The target is the transcriptional regulator ClgR.

Target sequence: MASLVREVIGEVLRGARTSQGRTLREVSDAARVSLGYLSEVERGRKEPSSELLNAICDALRVPLSEVLLDAGERMAREERAAHTATTIDASTKIVIPPVVSLAVA

Starting binder sequence: SRDEIYETLQKLVRFAARRKNRRAVRKFLDSIFDFLTRFERNGGKGAAALLDDLAQAHDDFVIAMADAGEMDDEDDDEADEAFRRMMRIKNQ

Predicted structure:
């Protein structure tokens, strides 16, 4: 079963924040949102408006396009893993890689 | 390094012990002790995955303290330093 789009985007946002060594407070202050709101977005429990999503991306200094590309890549890995497991169960034939879709917004 | 991890844990414990919300403090300290137990059981290895769990627990603790109105500027700086050190260790 595939992850929800908002969950994958939240993971990408949290990954960007933590890889930069920045706290929830630093990013939420810069984006002008509450700590709790940012936390819920990162966990995929809230879907921000496009305006708020842009504000969060600006605060992280990461283009929204990079967030979407990263999200798409994560979804493609999940799809590939599912196809590999199915192919291994059914046959010894060479696995056909899944086609990646970038329609994540 | 092991020394850097211990130094970070000591700062986290000191930061947590100063808070009034004892339920949140206990929950966070449990996470720190769970991290230490798992870290030492693995012979001081596998810190990156364990530190991600601890970083999440720290995020939860900071939210709990902010909701309770218990954070001040000096405590915020100490917590921020501890979080940054934790992420530096994780990314090694």
């Amino acid at each position: 079963m595939a992850s929800l789009v908002r969950e994958v985007i939240g993971e990408v946002l949290r990954g960007a924040r933590t890889s930069q060594g920045r706290t929830l407070r630093e990013v939420s202050d810069a984006a002008r949102v509450s700590l709790g709101y940012l936390s819920e977005v990162e966990r995929g429990r809230k879907e921000p408006s496009s305006e708020l999503l842009n504000a969060i991306c600006d605060a992280l200094r990461v283009p929204l396009s990079e967030v979407l590309l990263d999200a798409g890549e994560r979804m493609a890995r999940e799809e590939r893993a599912a196809h590999t497991a199915t192919t291994i169960d059914a046959s010894t034939k060479i696995v056909i890689p899944p086609v990646v879709s970038l329609a994540v917004a | 390094s092991r020394d850097e991890i211990y130094e970070t844990l000591q700062k986290l414990v000191r930061f947590a012990a100063r808070r009034k919300n004892r339920r949140a403090v206990r929950k966070f300290l449990d996470s720190i002790f769970d991290f230490l137990t798992r870290f030492e059981r693995n012979g001081g290895k596998g810190a990156a995955a364990l530190l991600d769990d601890l970083a999440q627990a720290h995020d939860d603790f900071v939210i709990a303290m902010a909701d309770a109105g218990e954070m001040d500027d000096e405590d915020d700086d100490e917590a921020d330093e501890a979080f940054r050190r934790m992420m530096r260790i994780k990314n090694q």

Every structure here is a prediction, and every outcome is computed from those structures rather than measured.

Trial 1 makes the substitution D52Q in helix 3 of the binder, where D52 forms a salt bridge with target R14. The variant scores far below the starting design, which remains the running best. The calculation cannot place it reliably on ClgR. Glutamine can still form hydrogen bonds but has no charge, so the lost ion pair is a likely cause.

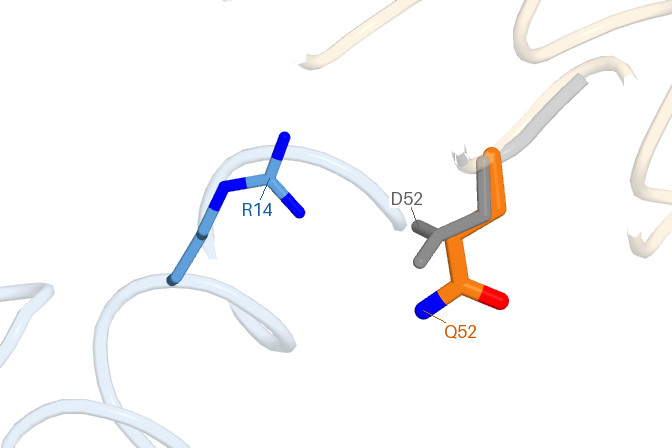
D52Q beside target R14, overlaid on the earlier pose, with the old side chain in gray, the new one in orange and the target residue in blue. Only one of the repeated predictions is pictured each time, with dashes for its possible hydrogen bonds; the text counts only contacts that most of the models share.

Trial 2 combines D76Q+F83T+N91T in helix 4. Binder D76 lies against target R25 and pairs with its charge, F83 rests on target R22 and T23, and N91 grazes target T18 and S19. The calculation strongly disfavors the combination and finds no dependable binding mode. A charge and an aromatic ring disappear together, so the loss cannot be assigned to one substitution.

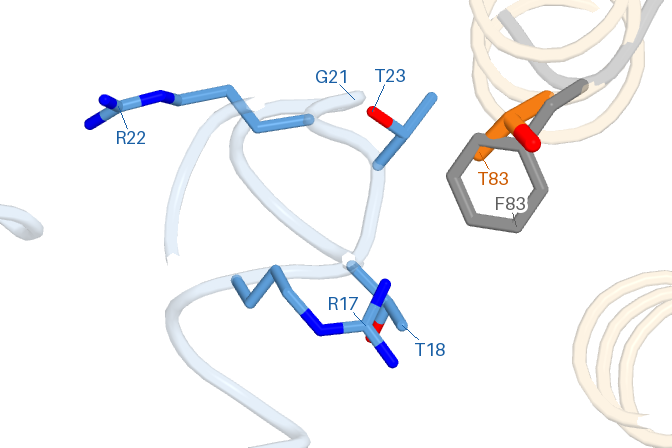
F83T overlaid on the earlier pose, with target R17, T18, G21, R22 and T23.

Trial 3 tests D52E, again replacing the aspartate paired with target R14. It scores far below the running best, and its placement is uncertain. Because glutamate keeps the charge and adds only a methylene group, charge alone seems insufficient. Glutamine and glutamate are both longer than aspartate, which suggests that this position needs the shorter reach.

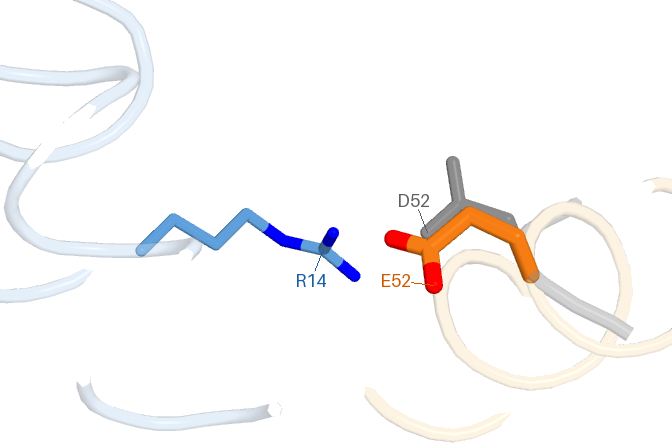
D52E overlaid on the earlier pose, next to target R14.

Trial 4 introduces D77E at a helix 4 position that has no consistent contact with the target. The variant scores above the starting design and becomes the running best, so E77 is carried forward. The glutamate just reaches target R25. Its extra length may bring negative charge closer to that arginine, although so light a contact explains the gain only in part.

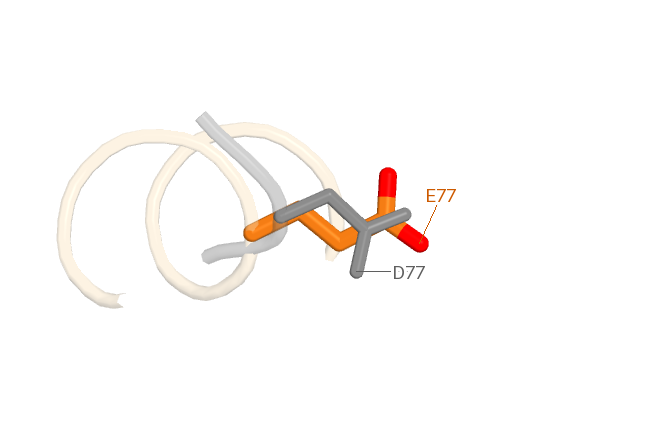
D77E, with no target residue near enough to be drawn.

In trial 5, M87I replaces a helix 4 methionine that lies against target T18 and G21. This substitution is heavily disfavored. I87 keeps the contact with T18 but loses G21, and the binder shifts on the target. Binder Q56 no longer rests on target R43, and binder N91 loses the hydrogen bonds it makes in the running best to the backbone of target T18 and S19. Long, flexible methionine probably reaches the surface beside the glycine in a way that shorter, β-branched isoleucine cannot.

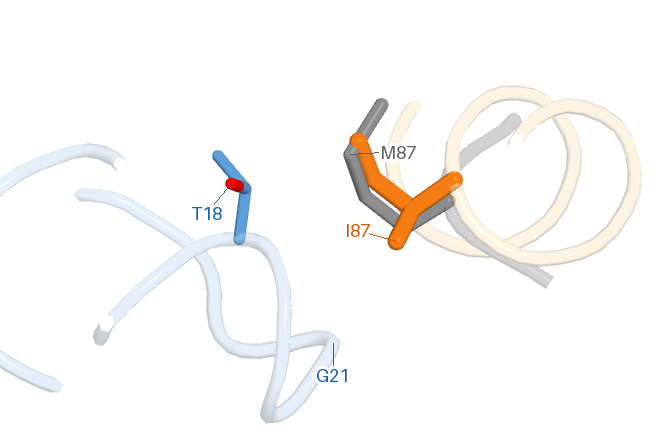
M87I with target T18 and G21.

Trial 6 makes D59S in helix 3. In the running best, D59 forms a salt bridge with target R17 and contacts target L24, while sitting near the like charge of target E42. The variant falls far below the running best, with no well-defined complex. Any relief from repulsion by E42 appears to be outweighed by losing the pairing with R17.

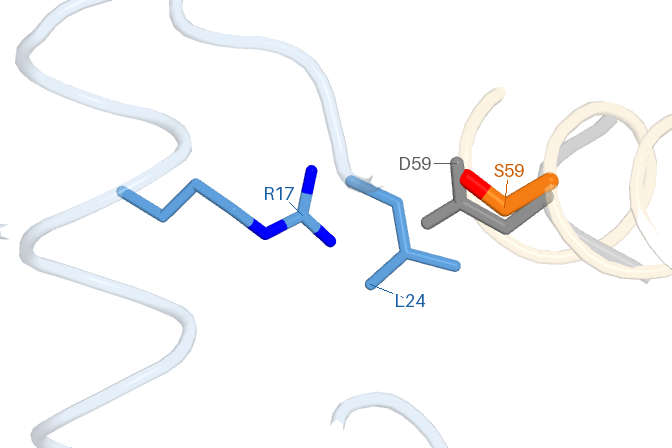
D59S overlaid on the earlier pose, with target R17 and L24.

Trial 7, A55L, enlarges a helix 3 residue that only brushes target R14. The calculation disfavors it by a wide margin and leaves the binder's position unresolved. Leucine may crowd R14 and disturb its salt bridge with binder D52, one helical turn away.

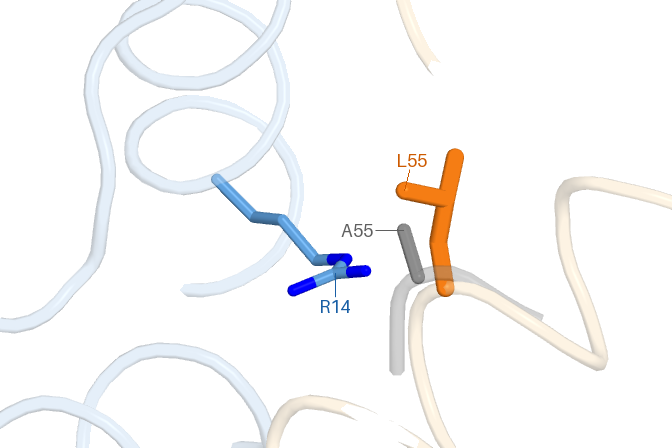
A55L beside target R14.

Trial 8 applies D52Q+R84H+M87H. The original residues supply salt bridges to target R14 (from D52) and E26 (from R84), along with contacts to target T18 and G21 (from M87). The result scores far below the running best and cannot be positioned with confidence. D52Q was already strongly disfavored alone, so this trial says little about either histidine.

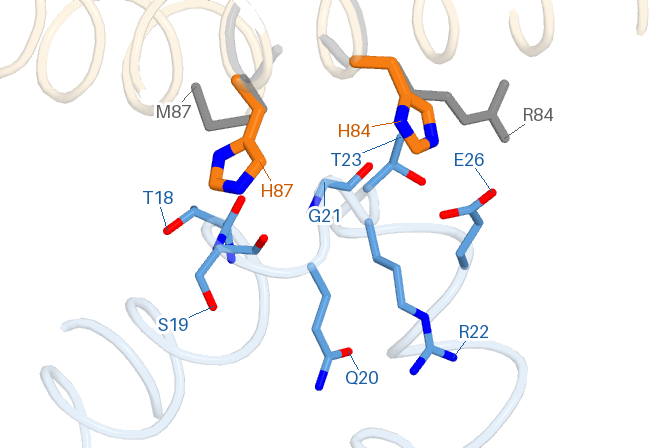
R84H+M87H overlaid on the earlier pose, with target T18 through T23 and E26.

In trial 9, D76T changes a helix 4 aspartate that lies against target R25, though without a salt bridge in the running best. The substitution is strongly disfavored, and no reliable arrangement of the two chains emerges. Threonine removes negative charge near the arginine and, being β-branched, is a modest helix former at best. Either property could contribute.

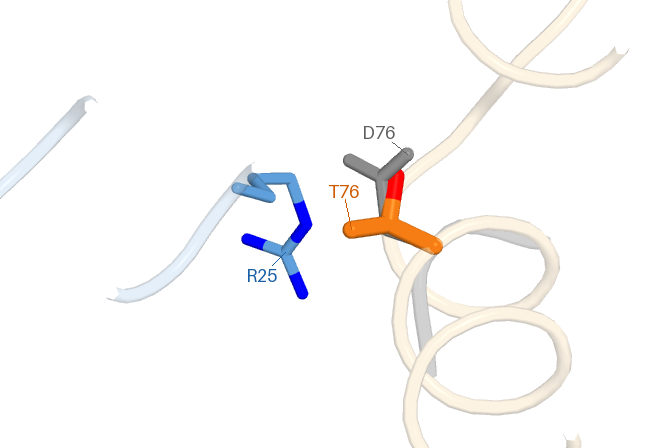
D76T overlaid on the earlier pose, next to target R25.

Trial 10 tests D59E at the aspartate that pairs with target R17 and touches L24, close to target E42. The variant scores far below the running best and has no trustworthy placement. A longer side chain may carry the carboxylate past its best position for R17, or toward E42. Together with D59S, this suggests that position 59 needs both the charge and the size of aspartate.

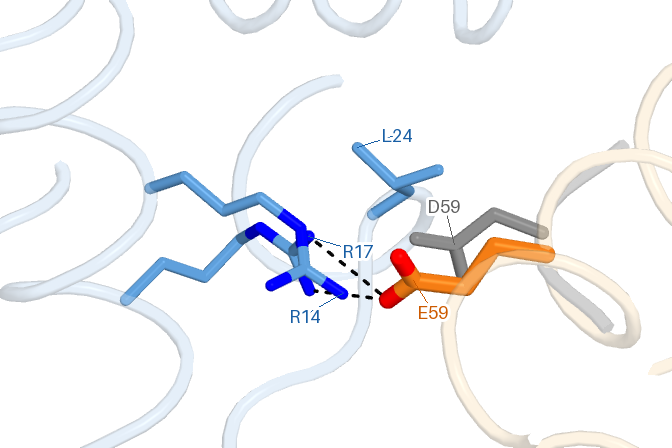
D59E with target R14, R17 and L24.

Trial 11 places D80Y in helix 4, where D80 sits against target T23 and forms a salt bridge with target R25. The calculation heavily disfavors the tyrosine and does not settle on a bound structure. The substitution removes a partner for R25 and probably adds more bulk than the space beside T23 can hold.

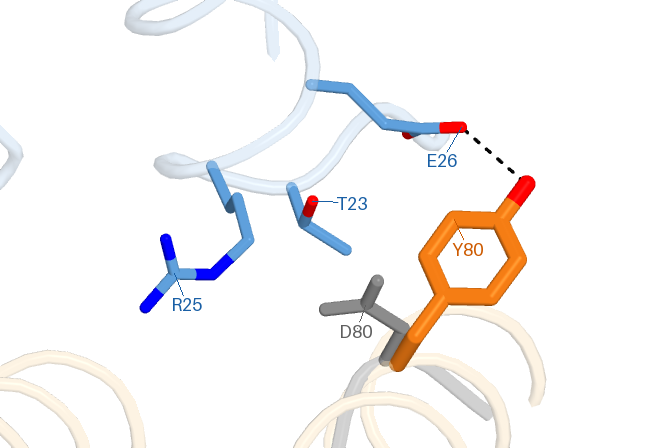
D80Y with target T23, R25 and E26.

Trial 12 combines D52T+D60G+F83V. In helix 3, D52 and D60 pair with target R14 and R43 respectively, while F83 in helix 4 covers target R22 and T23. This variant lands far below the running best, with its binding mode undetermined. It gives up two acidic groups and an aromatic ring, and glycine may also loosen helix 3, but these effects cannot be separated.

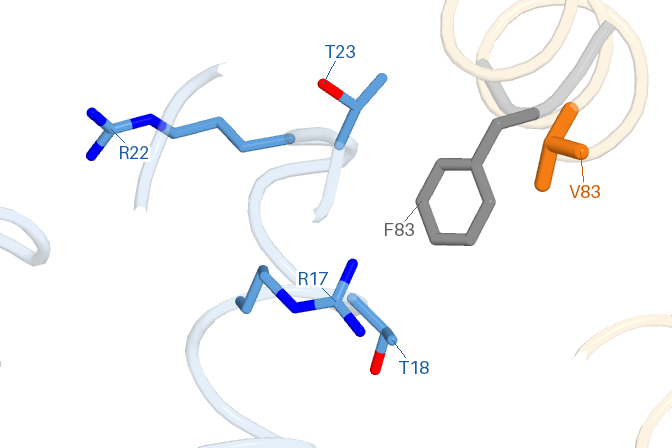
F83V overlaid on the earlier pose, with target R17, T18, R22 and T23.

Trial 13, R84N, replaces the helix 4 arginine that forms a salt bridge with target E26. It is disfavored by a large margin, and the modelled complex is too uncertain to show new contacts. Short, neutral asparagine presumably cannot stand in for arginine opposite this acidic spot on a largely basic surface.

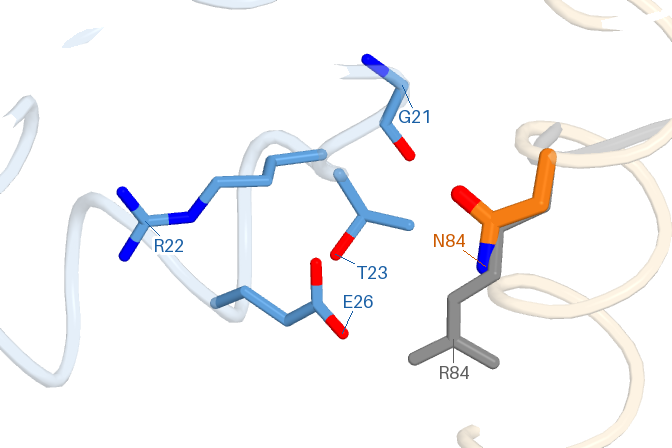
R84N overlaid on the earlier pose, with target G21, R22, T23 and E26.

In trial 14, F83I alone changes the residue whose ring rests on target R22 and T23. The variant scores far below the running best and yields no convincing placement. Isoleucine is also hydrophobic, so the breadth and flat shape of phenylalanine seem to matter. This agrees with the combinations containing F83T and F83V, which also put smaller, β-branched residues here.

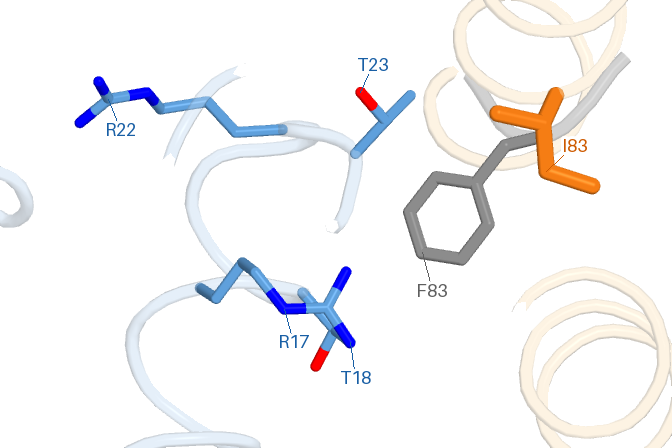
F83I with target R17, T18, R22 and T23.

Trial 15 makes Q56V in helix 3, where the glutamine hydrogen-bonds to target R14 and lies against both R14 and R43. The calculation favors this variant, which becomes the running best and carries V56 alongside E77. Valine touches the two arginines only lightly, and a backbone hydrogen bond between binder D52 and target R14 is also lost. The contacts do not explain the gain, but they suggest that a polar side chain is unnecessary at position 56.

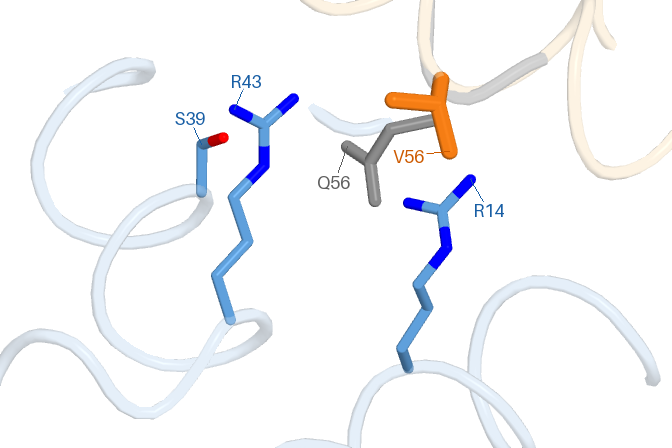
Q56V with target R14, S39 and R43.

Trial 16 applies A55G+V56W+A82L. In helix 3, A55 grazes target R14 and V56 grazes target R14 and R43, while A82 in helix 4 makes no lasting contact with ClgR. The combination scores far above the running best and replaces it, with all three substitutions retained. W56 now lies against target R14, E42 and R43, and the backbone hydrogen bond between binder D52 and R14 returns. G55 still only brushes R14, and L82 gains no consistent contact. Tryptophan is a plausible contributor because its broad ring suits the flat charged ends and aliphatic stems of arginines, but no variant isolates its effect.

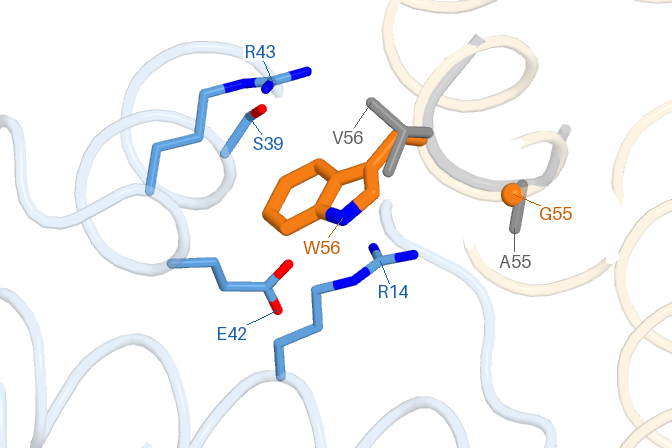
A55G+V56W with target R14, S39, E42 and R43.

Trial 17 tests G55W at the helix 3 glycine that lightly touches target R14. The substitution is strongly disfavored, and the binder can no longer be placed reliably. As with A55L, a large side chain probably competes for the space that R14 occupies.

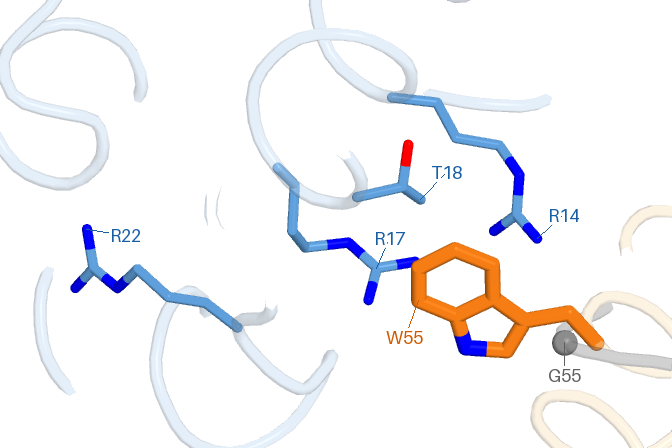
G55W with target R14, R17, T18 and R22.

The best design overall is that of trial 16, which differs from the start by A55G+Q56W+D77E+A82L. It scores far above the starting design, and its interface is predicted with confidence.

Final binder sequence: SRDEIYETLQKLVRFAARRKNRRAVRKFLDSIFDFLTRFERNGGKGAAALLDDLGWAHDDFVIAMADAGEMDDEDDEEADELFRRMMRIKNQ

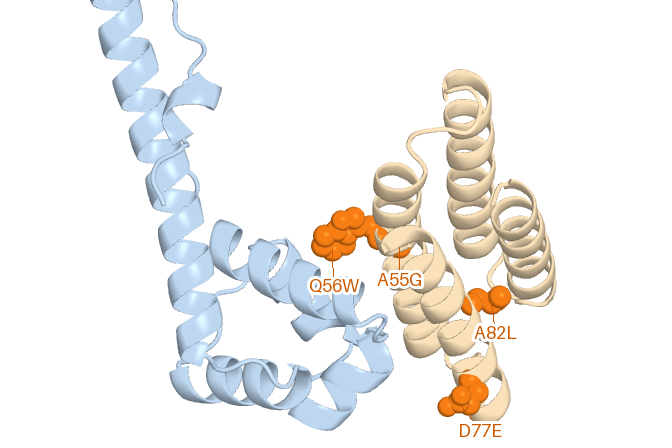
The whole final complex, with the target in pale blue, the binder in pale orange and the side chains that differ from the start as orange spheres.

The predictions favor a binder that meets the arginines of ClgR with acidic side chains of suitable length. On helix 3 of the final model, D52 pairs with target R14, D59 with R14 and R17, and D60 with R43, although D60 is never varied alone. On helix 4, D76 lies against target R25 while E77 and D80 form salt bridges with it, and D80 also hydrogen-bonds to target T23. Aspartate is favored over glutamate at binder positions 52 and 59, and the reverse holds at 77. Opposite target E26, the favored residue is the long, positively charged R84.

Around these charges, the predictions favor an aromatic ring at binder position 83, over target R22 and T23, and a flexible methionine at 87, over target T18 and G21. Position 56 appears to suit a hydrophobic residue, with tryptophan present in the best combination. Binder I63, which is never varied, contacts target L24, L35 and G36, and binder N91 hydrogen-bonds to the backbone of target T18 and S19. The calculation disfavors bulky residues at binder positions 55 and 80, β-branched replacements at 76, 83 and 87, and the neutral replacements tried at the salt bridges.